Interviewer: What is the target, and where does the binder sit?

Designer: It is a DUF1569 domain-containing protein from an Acidobacteriota bacterium. The site is a largely hydrophobic helix and its neighbouring loops, which the 91-residue minibinder meets with two helices. Every structure and binding outcome here is computed, and none has been tested experimentally.

Interviewer: The target sequence is: MKSLRDHATRQLIKQRLAGLTAEARPLWGKMDAAQMVCHLTDGILMASGDRPIDDRSDLVSRTVGKFMVLYVINIPKDVPTPSGLDQMQDGTRPGEFDADVRRLFDEMDRLSQLPDDHSWGSHPYFGPMSAREWKILGYKHMDHHLRQFGL

The starting binder, our first reference, is: QERRREFLEFLIAALIELFKYFLEKEEKDEKDNKSHKSHKKSHSSENRHFMLRILYEALKKFLKKGGGDISEEVKAEAEKAIEKAEEYIEF

Co-folded model of the target and the binder:
């Protein structure tokens, strides 16, 4: 099980991101490369509790949905995205590309260093999440959007 | 082998029922929209579409994993649910 907890895993993610240029085009979806970098950082900040997102979970999504995405399937393409995480709506806007990529790297490492008893954020569809669950989902989210850009 | 097949068929059947549940709710919302109620996206609608997408991918994966071991009745029911969901899932 790959997780952002693991230094080697984070280094491989950073290596894949090093192949991304600001001009890269996605294989699906509407985000450009700069927006995708910001989207990944927004997701990390949601996990740490620094970017709270409104709850729209129910019992089934908090149980079956969470289990399926964490352990059974890859994140599907084009899932509904809350406005606060959507770069076409209220997601963080791009600044300077290289600075945004460095910020993403720094936030990924910072997340890995937070203690297990940190006040972790809730997921809009999966509800409360443990440190372990967030770090697994964090990897899957990175992998999903890197695949979106052919990386 | 027999225990693995029974477990896999149980999982597929359970996924089909959850899938039908969310499809039925989606069809009800579509009916309400035709009666000139709200067309706006809600948190409940977002959760429903999110779950339909998850269940769609899970069902496809388990059907592939089961191959020929899955009964024709379970397979046909699952394929019907998948086909119906493709009418609601935007790509």
């Amino acid at each position: 099980m790959k997780s952002l907890r693991d230094h080697a895993t984070r280094q491989l993610i950073k290596q894949r991101l090093a192949g991304l240029t600001a001009e890269a085009r996605p294989l699906w979806g509407k985000m450009d490369a700069a927006q995708m970098v910001c989207h990944l950082t927004d997701g990390i900040l949601m996990a740490s509790g620094d970017r709270p997102i409104d709850d729209r979970s129910d019992l089934v999504s908090r149980t079956v949905g969470k289990f399926m995405v964490l352990y059974v399937i890859n994140i599907p393409k084009d899932v509904p995205t809350p406005s606060g995480l959507d770069q076409m709506q209220d997601g963080t806007r791009p600044g300077e590309f290289d600075a945004d990529v460095r910020r993403l790297f720094d936030e990924m490492d910072r997340l890995s260093q937070l203690p297990d008893d940190h006040s972790w954020g809730s997921h809009p569809y999966f509800g409360p999440m443990s440190a372990r669950e967030w770090k697994i989902l964090g990897y899957k989210h990175m992998d999903h959007h890197l695949r979106q850009f052919g990386l | 082998q027999e225990r693995r097949r029974e477990f896999l068929e149980f999982l597929i059947a359970a996924l089909i029922e959850l899938f039908k549940y969310f499809l039925e709710k989606e069809e009800k919302d579509e009916k309400d929209n035709k009666s000139h109620k709200s067309h706006k996206k809600s948190h409940s609608s977002e959760n429903r579409h999110f779950m339909l997408r998850i269940l769609y991918e899970a069902l496809k994966k388990f059907l592939k994993k089961g191959g020929g071991d899955i009964s024709e009745e379970v397979k046909a029911e699952a394929e019907k649910a998948i086909e119906k969901a493709e009418e609601y899932i935007e790509f």

Does L15K+A58V+K61V tend to improve or spoil binding?

Designer: It is predicted to spoil it badly. Binder K15 and V58 press more closely against target M68, but V61 loses the lysine's hydrogen bond to the backbone of target V72, and binder F62 leaves that valine too. Losing this hold may outweigh the added packing.

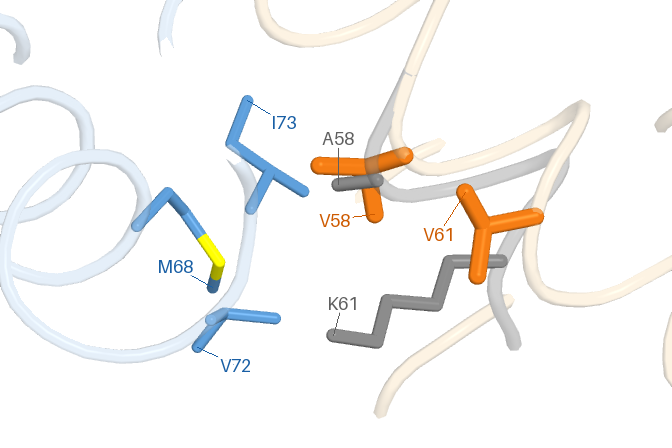
A58V+K61V beside target M68, V72 and I73, with old side chains gray, new ones orange and target residues blue. Only one of the repeated predictions is pictured each time, with dashes for its possible hydrogen bonds; the text counts only contacts that most of the models share.

Interviewer: Does K25R+H43P+A58S make the binder stick better?

Designer: Yes, predicted binding improves, and this candidate becomes the reference. Binder position 25 stays off the interface, P43 only grazes target R56 where histidine rested against it, and S58 remains at the fringe. Binder N47 trades a hydrogen bond to the backbone of target R56 for one to target D58, while binder F62 gains target M68. Helix 2 may settle differently, but no single replacement can take the credit.

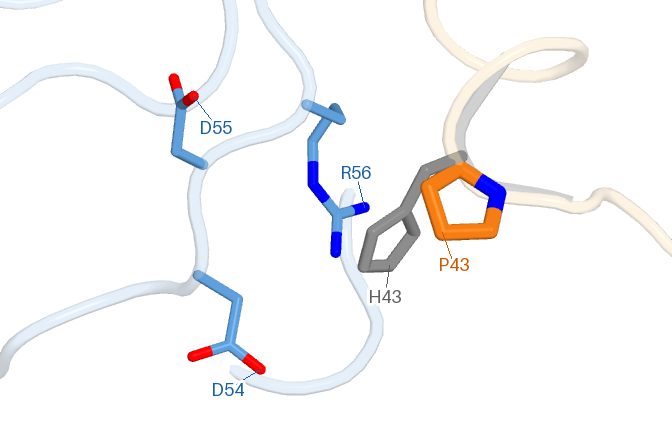
H43P beside target D54, D55 and R56.

Interviewer: Should F19A+E26L+N47F be avoided?

Designer: Yes, modelled binding drops. Binder positions 19 and 26 make no lasting target contact. On helix 2, F47 lies against target D58, S61 and Y125, but its ring cannot reproduce asparagine's hydrogen bonds to the first two. That polar patch probably prefers a polar partner.

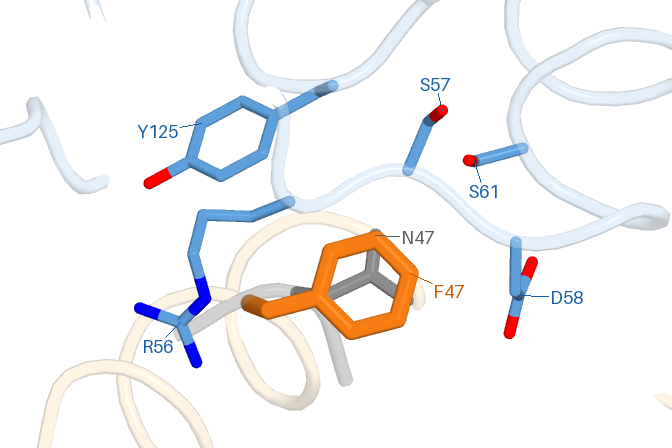
N47F beside target R56, D58, S61 and Y125.

Interviewer: Would you expect F22W+S58M to bind less well than the reference?

Designer: Yes, far weaker binding is expected. W22 on helix 1 keeps phenylalanine's contact with target V60, and M58 reaches target M68 and I73. However, binder L18 loses target V64 and binder F62 loses target M68, suggesting that the larger side chains displace their neighbours.

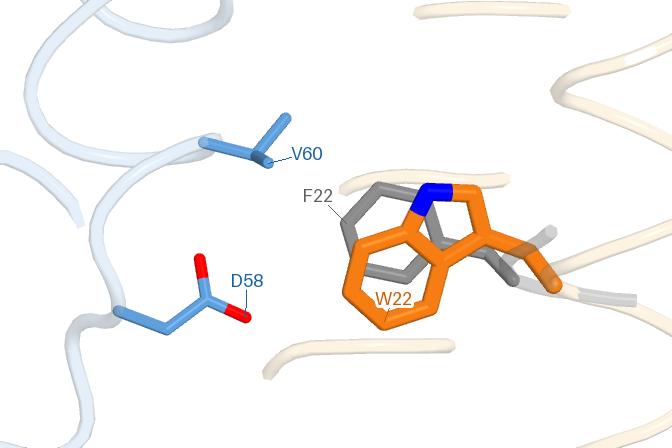
F22W beside target D58 and V60.

Interviewer: Can I order L11T+N47F without worrying about losing binding?

Designer: No, predicted binding falls sharply. F47 again gives up the hydrogen bonds to target D58 and S61, and binder M51 shifts from target G65 to V60. Binder position 11 is off the interface, so the contacts do not clearly explain why this candidate fares worse than the earlier one with F47.

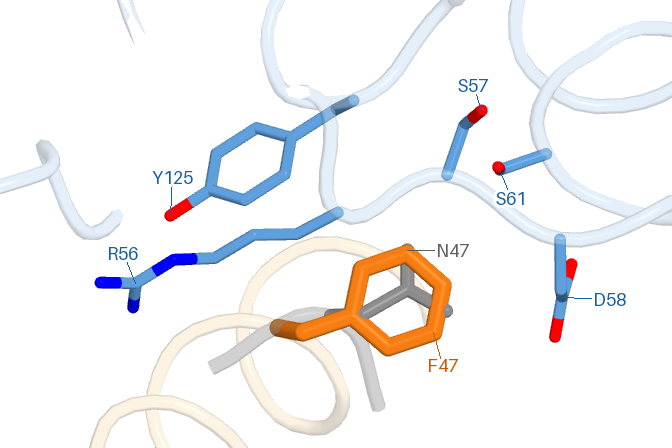
N47F among target R56, S57, D58, S61 and Y125.

Interviewer: Will the target be bound less tightly after I54W+F62E?

Designer: Yes, much less tightly in the prediction, which finds no reliable placement for the binder. In the reference, I54 nestles among target M68, V69, I73 and P76, and binder F62 covers target M68 and V72. Tryptophan may be too large for the first spot, and glutamate brings charge to the greasy second one.

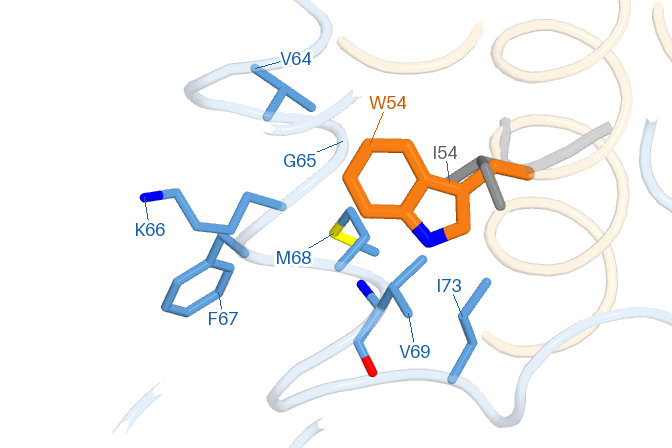
I54W laid onto the reference pose, near target G65, M68, V69 and I73.

Interviewer: Does F50W+R53I tend to help or harm binding?

Designer: It harms computed binding greatly. W50 keeps phenylalanine's contacts with target V79, P80, Y125 and F126, adding a hydrogen bond to the P80 backbone. But I53 loses arginine's bond to the backbone of target K77, and binder L18 and F62 both lose packing. A local gain may come at the expense of the wider fit.

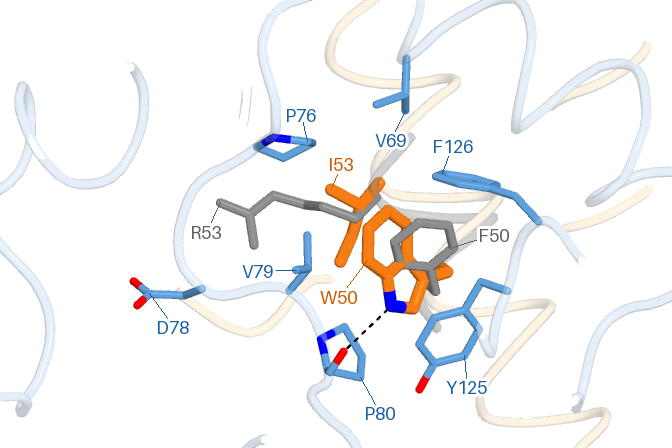
F50W+R53I beside target P76, V79, P80, Y125 and F126.

Interviewer: Does E46Q+F50W+K61I give a better grip?

Designer: No, the predicted grip is far worse. Q46 still hydrogen-bonds to target R56, but lacks the charge for glutamate's salt bridge. I61 touches target I73 instead of bonding to the V72 backbone. W50 again bonds to target P80, while binder N47 loses its bond to target S61. The lost polar links plausibly matter more than the new ones.

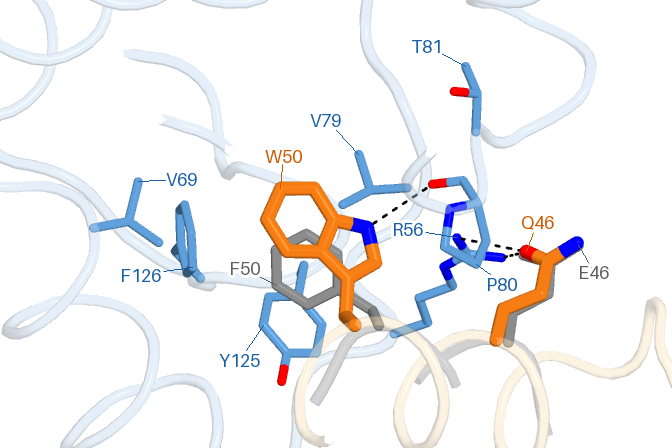
F50W+E46Q beside target R56, V79, P80, Y125 and F126.

Interviewer: Should I steer clear of F22W+F50E?

Designer: Yes, predicted binding drops steeply, and the binder's position becomes uncertain. Binder F50 normally sits among target V79, P80, Y125 and F126, where burying a carboxylate should be costly. That is my main suspect, though the larger ring at binder position 22, previously against target V60, may contribute.

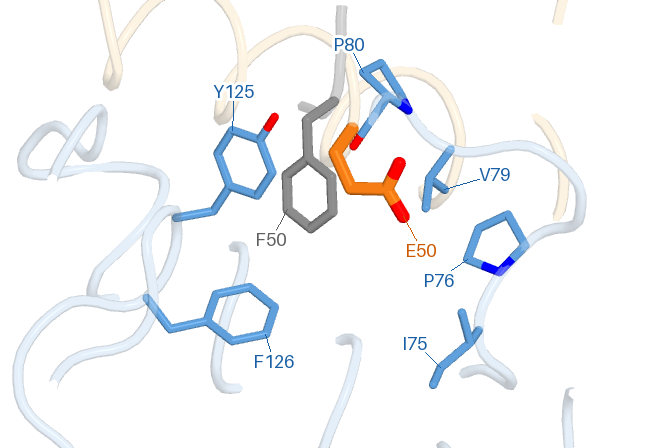
F50E laid onto the reference pose, near target V79, P80, Y125 and F126.

Interviewer: Would you anticipate weaker binding from E46D+F50E+R53I?

Designer: Yes, much weaker binding is predicted, with no trustworthy arrangement to inspect. Judging from the reference, the shorter D46 may struggle to reach target R56, E50 removes the aromatic packing, and the I53 side chain cannot bond to the backbone of target K77.

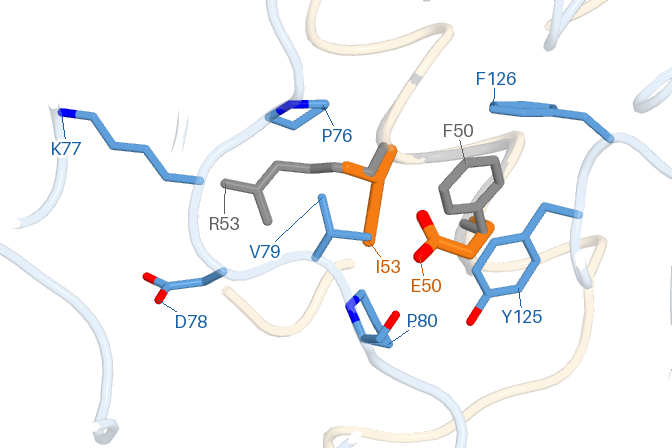
F50E+R53I beside target P76, K77, V79, Y125 and F126.

Interviewer: Can I choose M51T+S58Y and count on keeping binding?

Designer: No, a large loss is expected. Binder M51 rests on target S61 and G65, whereas T51 hydrogen-bonds to target Y125. Y58 spreads over target M68, V72 and I73. Meanwhile binder N47, F50 and R53 lose their links to target S61, F126 and P76, respectively, which suggests that helix 2 is nudged out of place.

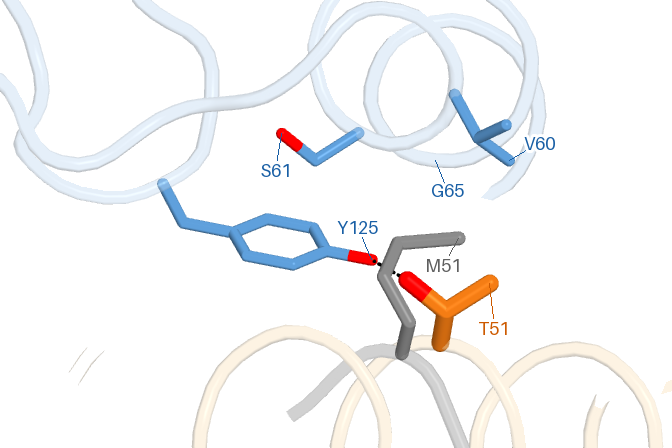
M51T beside target V60, S61, G65 and Y125.

Interviewer: Will E46W+N47Y+R53W loosen the hold on the target?

Designer: Yes, the modelled hold is far looser, and no dependable binding geometry emerges. In the reference, these positions supply the salt bridge to target R56 and hydrogen bonds to target D58, S61 and K77. Bulky aromatics probably cannot recreate that polar network.

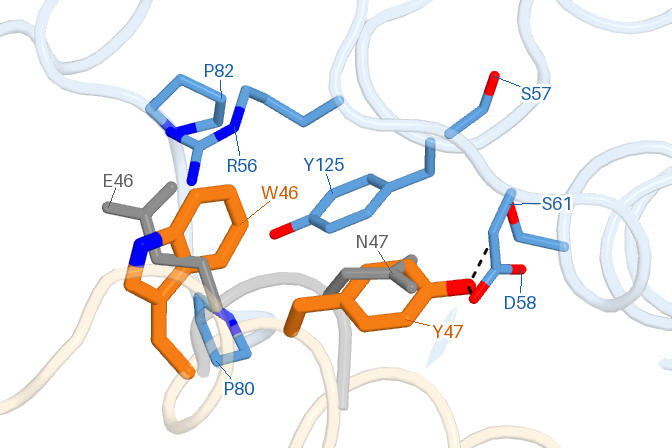
N47Y+E46W beside target R56, D58, S61 and Y125.

Interviewer: Is E46Q+S58H likely to improve binding or spoil it?

Designer: It is predicted to spoil it severely, leaving the binding mode unresolved. Q46 removes the charge that pairs with target R56, and H58 puts a polar ring where serine just brushes target M68 and I73. Either replacement could be responsible.

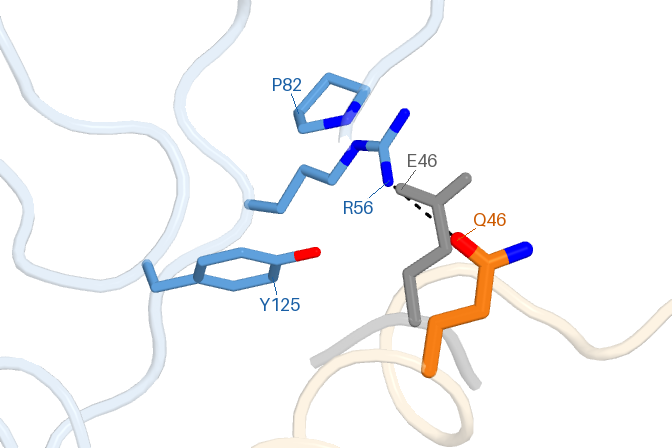
E46Q beside target R56, P82 and Y125.

Interviewer: Does the binder stick better with P43E+K61F+F91R?

Designer: No, computed binding is worse. E43, like proline, only skims target R56, and R91 at the binder's tail loses a faint touch on target D78. F61 lies against target V72 and I73 but forfeits lysine's hydrogen bond. As with valine and isoleucine there, a hydrophobic side chain seems a poor exchange for that bond.

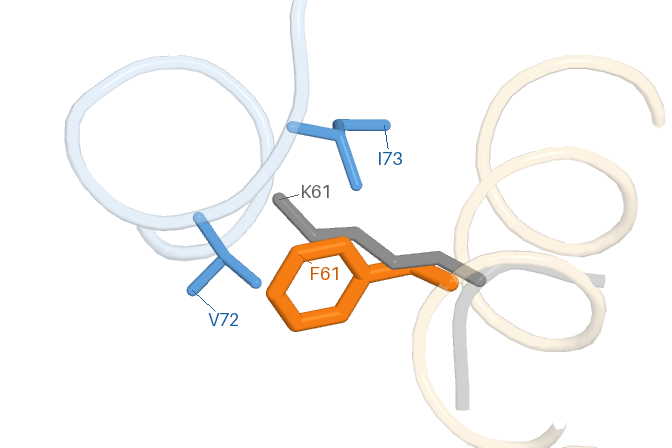
K61F beside target V72 and I73.

Interviewer: Is N47G+I54F one to avoid?

Designer: Yes, predicted binding falls a long way, and the binder has no convincing placement. G47 has no side chain to bond with target D58 and S61, and glycine tends to destabilize helices. F54 may also crowd the surface around target V69 and I73 that accommodates isoleucine.

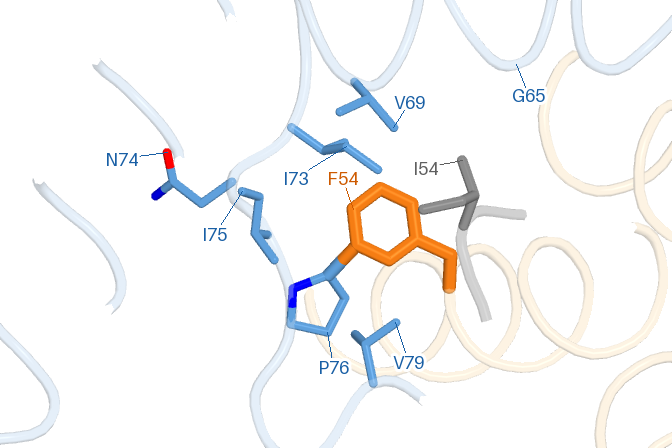
I54F beside target G65, V69, I73 and P76.

Interviewer: Would you expect F22L+R53L+I54M to fall behind the reference?

Designer: Yes, far weaker binding is expected. L22 no longer reaches target V60, and L53 touches target P76 and V79 without arginine's hydrogen bond. M54 meets the same target residues as isoleucine, so the visible losses lie with the other replacements, although methionine's flexibility may also cost something.

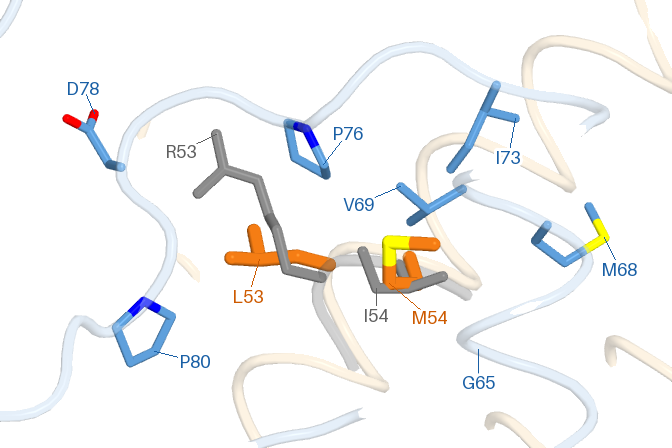
I54M+R53L beside target M68, V69, I73 and P76.

Interviewer: Can I order S44A+I54V without fear of losing binding?

Designer: Yes, binding is predicted to improve, and this candidate becomes the reference. V54 keeps target V69 and I73 while releasing M68 and P76, and binder R53 now also lies along target D78 and V79. The smaller valine may let that loop settle closer. Binder position 44 stays off the target, but alanine could steady helix 2, so the credit cannot be divided.

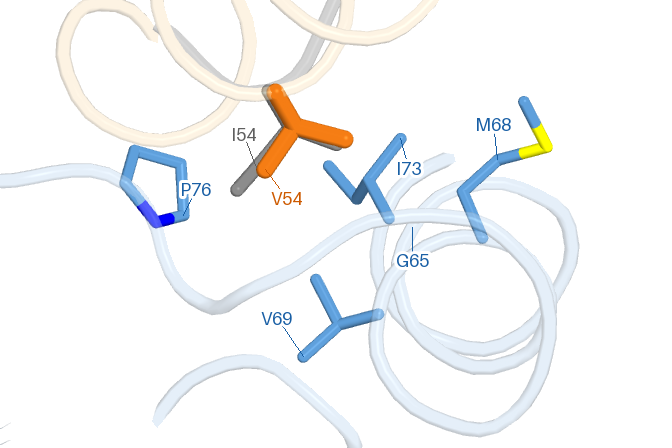
I54V beside target M68, V69, I73 and P76.

Interviewer: Will the target be held less tightly after F7L+N47F+R53M?

Designer: Yes, less tightly according to the prediction. Binder position 7 is away from the interface. F47 again sacrifices the hydrogen bonds to target D58 and S61, while M53 keeps target P76 and V79 but loses the backbone bond that arginine now makes to target D78. Binder F62 also slips off target V72. Packing again seems unable to replace polar links.

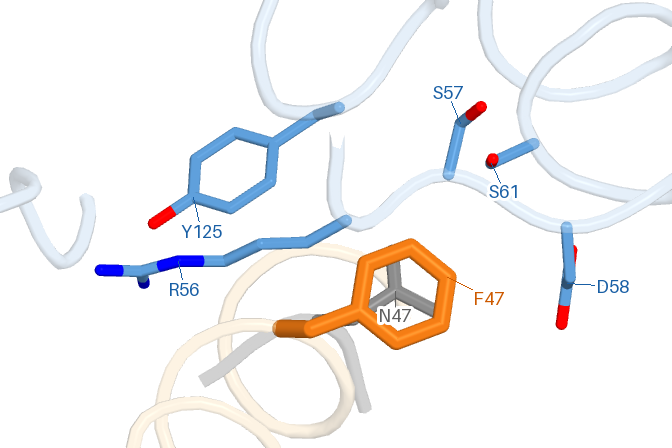
N47F near target R56, D58, S61 and Y125.

Interviewer: Which candidate is best overall?

Designer: The one carrying K25R+H43P+S44A+I54V+A58S. Its predicted binding is far better than the starting design's, and its interface is modelled with confidence.

Its sequence is: QERRREFLEFLIAALIELFKYFLEREEKDEKDNKSHKSHKKSPASENRHFMLRVLYESLKKFLKKGGGDISEEVKAEAEKAIEKAEEYIEF

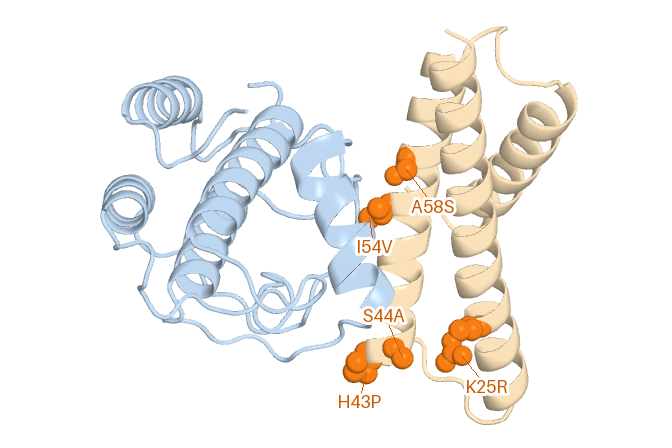
The whole final complex, with the target pale blue, the binder pale orange and side chains that differ from the start as orange spheres.

Interviewer: What does this target want from a binder?

Designer: The predictions favor a closely fitted hydrophobic face on helix 2, held by polar links, though every candidate combines replacements and each preference is therefore an inference. On the binder, that means phenylalanine at 50 against target V79, Y125 and F126, methionine at 51, compact valine at 54, a small residue at 58, and phenylalanine at 62 over target M68 and V72. From helix 1, binder L18 and F22 cover the patch around target V60 and V64.

The favored polar links run from binder E46 to target R56, binder N47 to target D58 and S61, and binder R53 and K61 to the target backbone at D78 and V72. The predictions argue against making those binder positions hydrophobic, putting charge at 50 or 62, or adding bulk at 22, 50, 54 or 58, even when the larger side chain makes new contacts.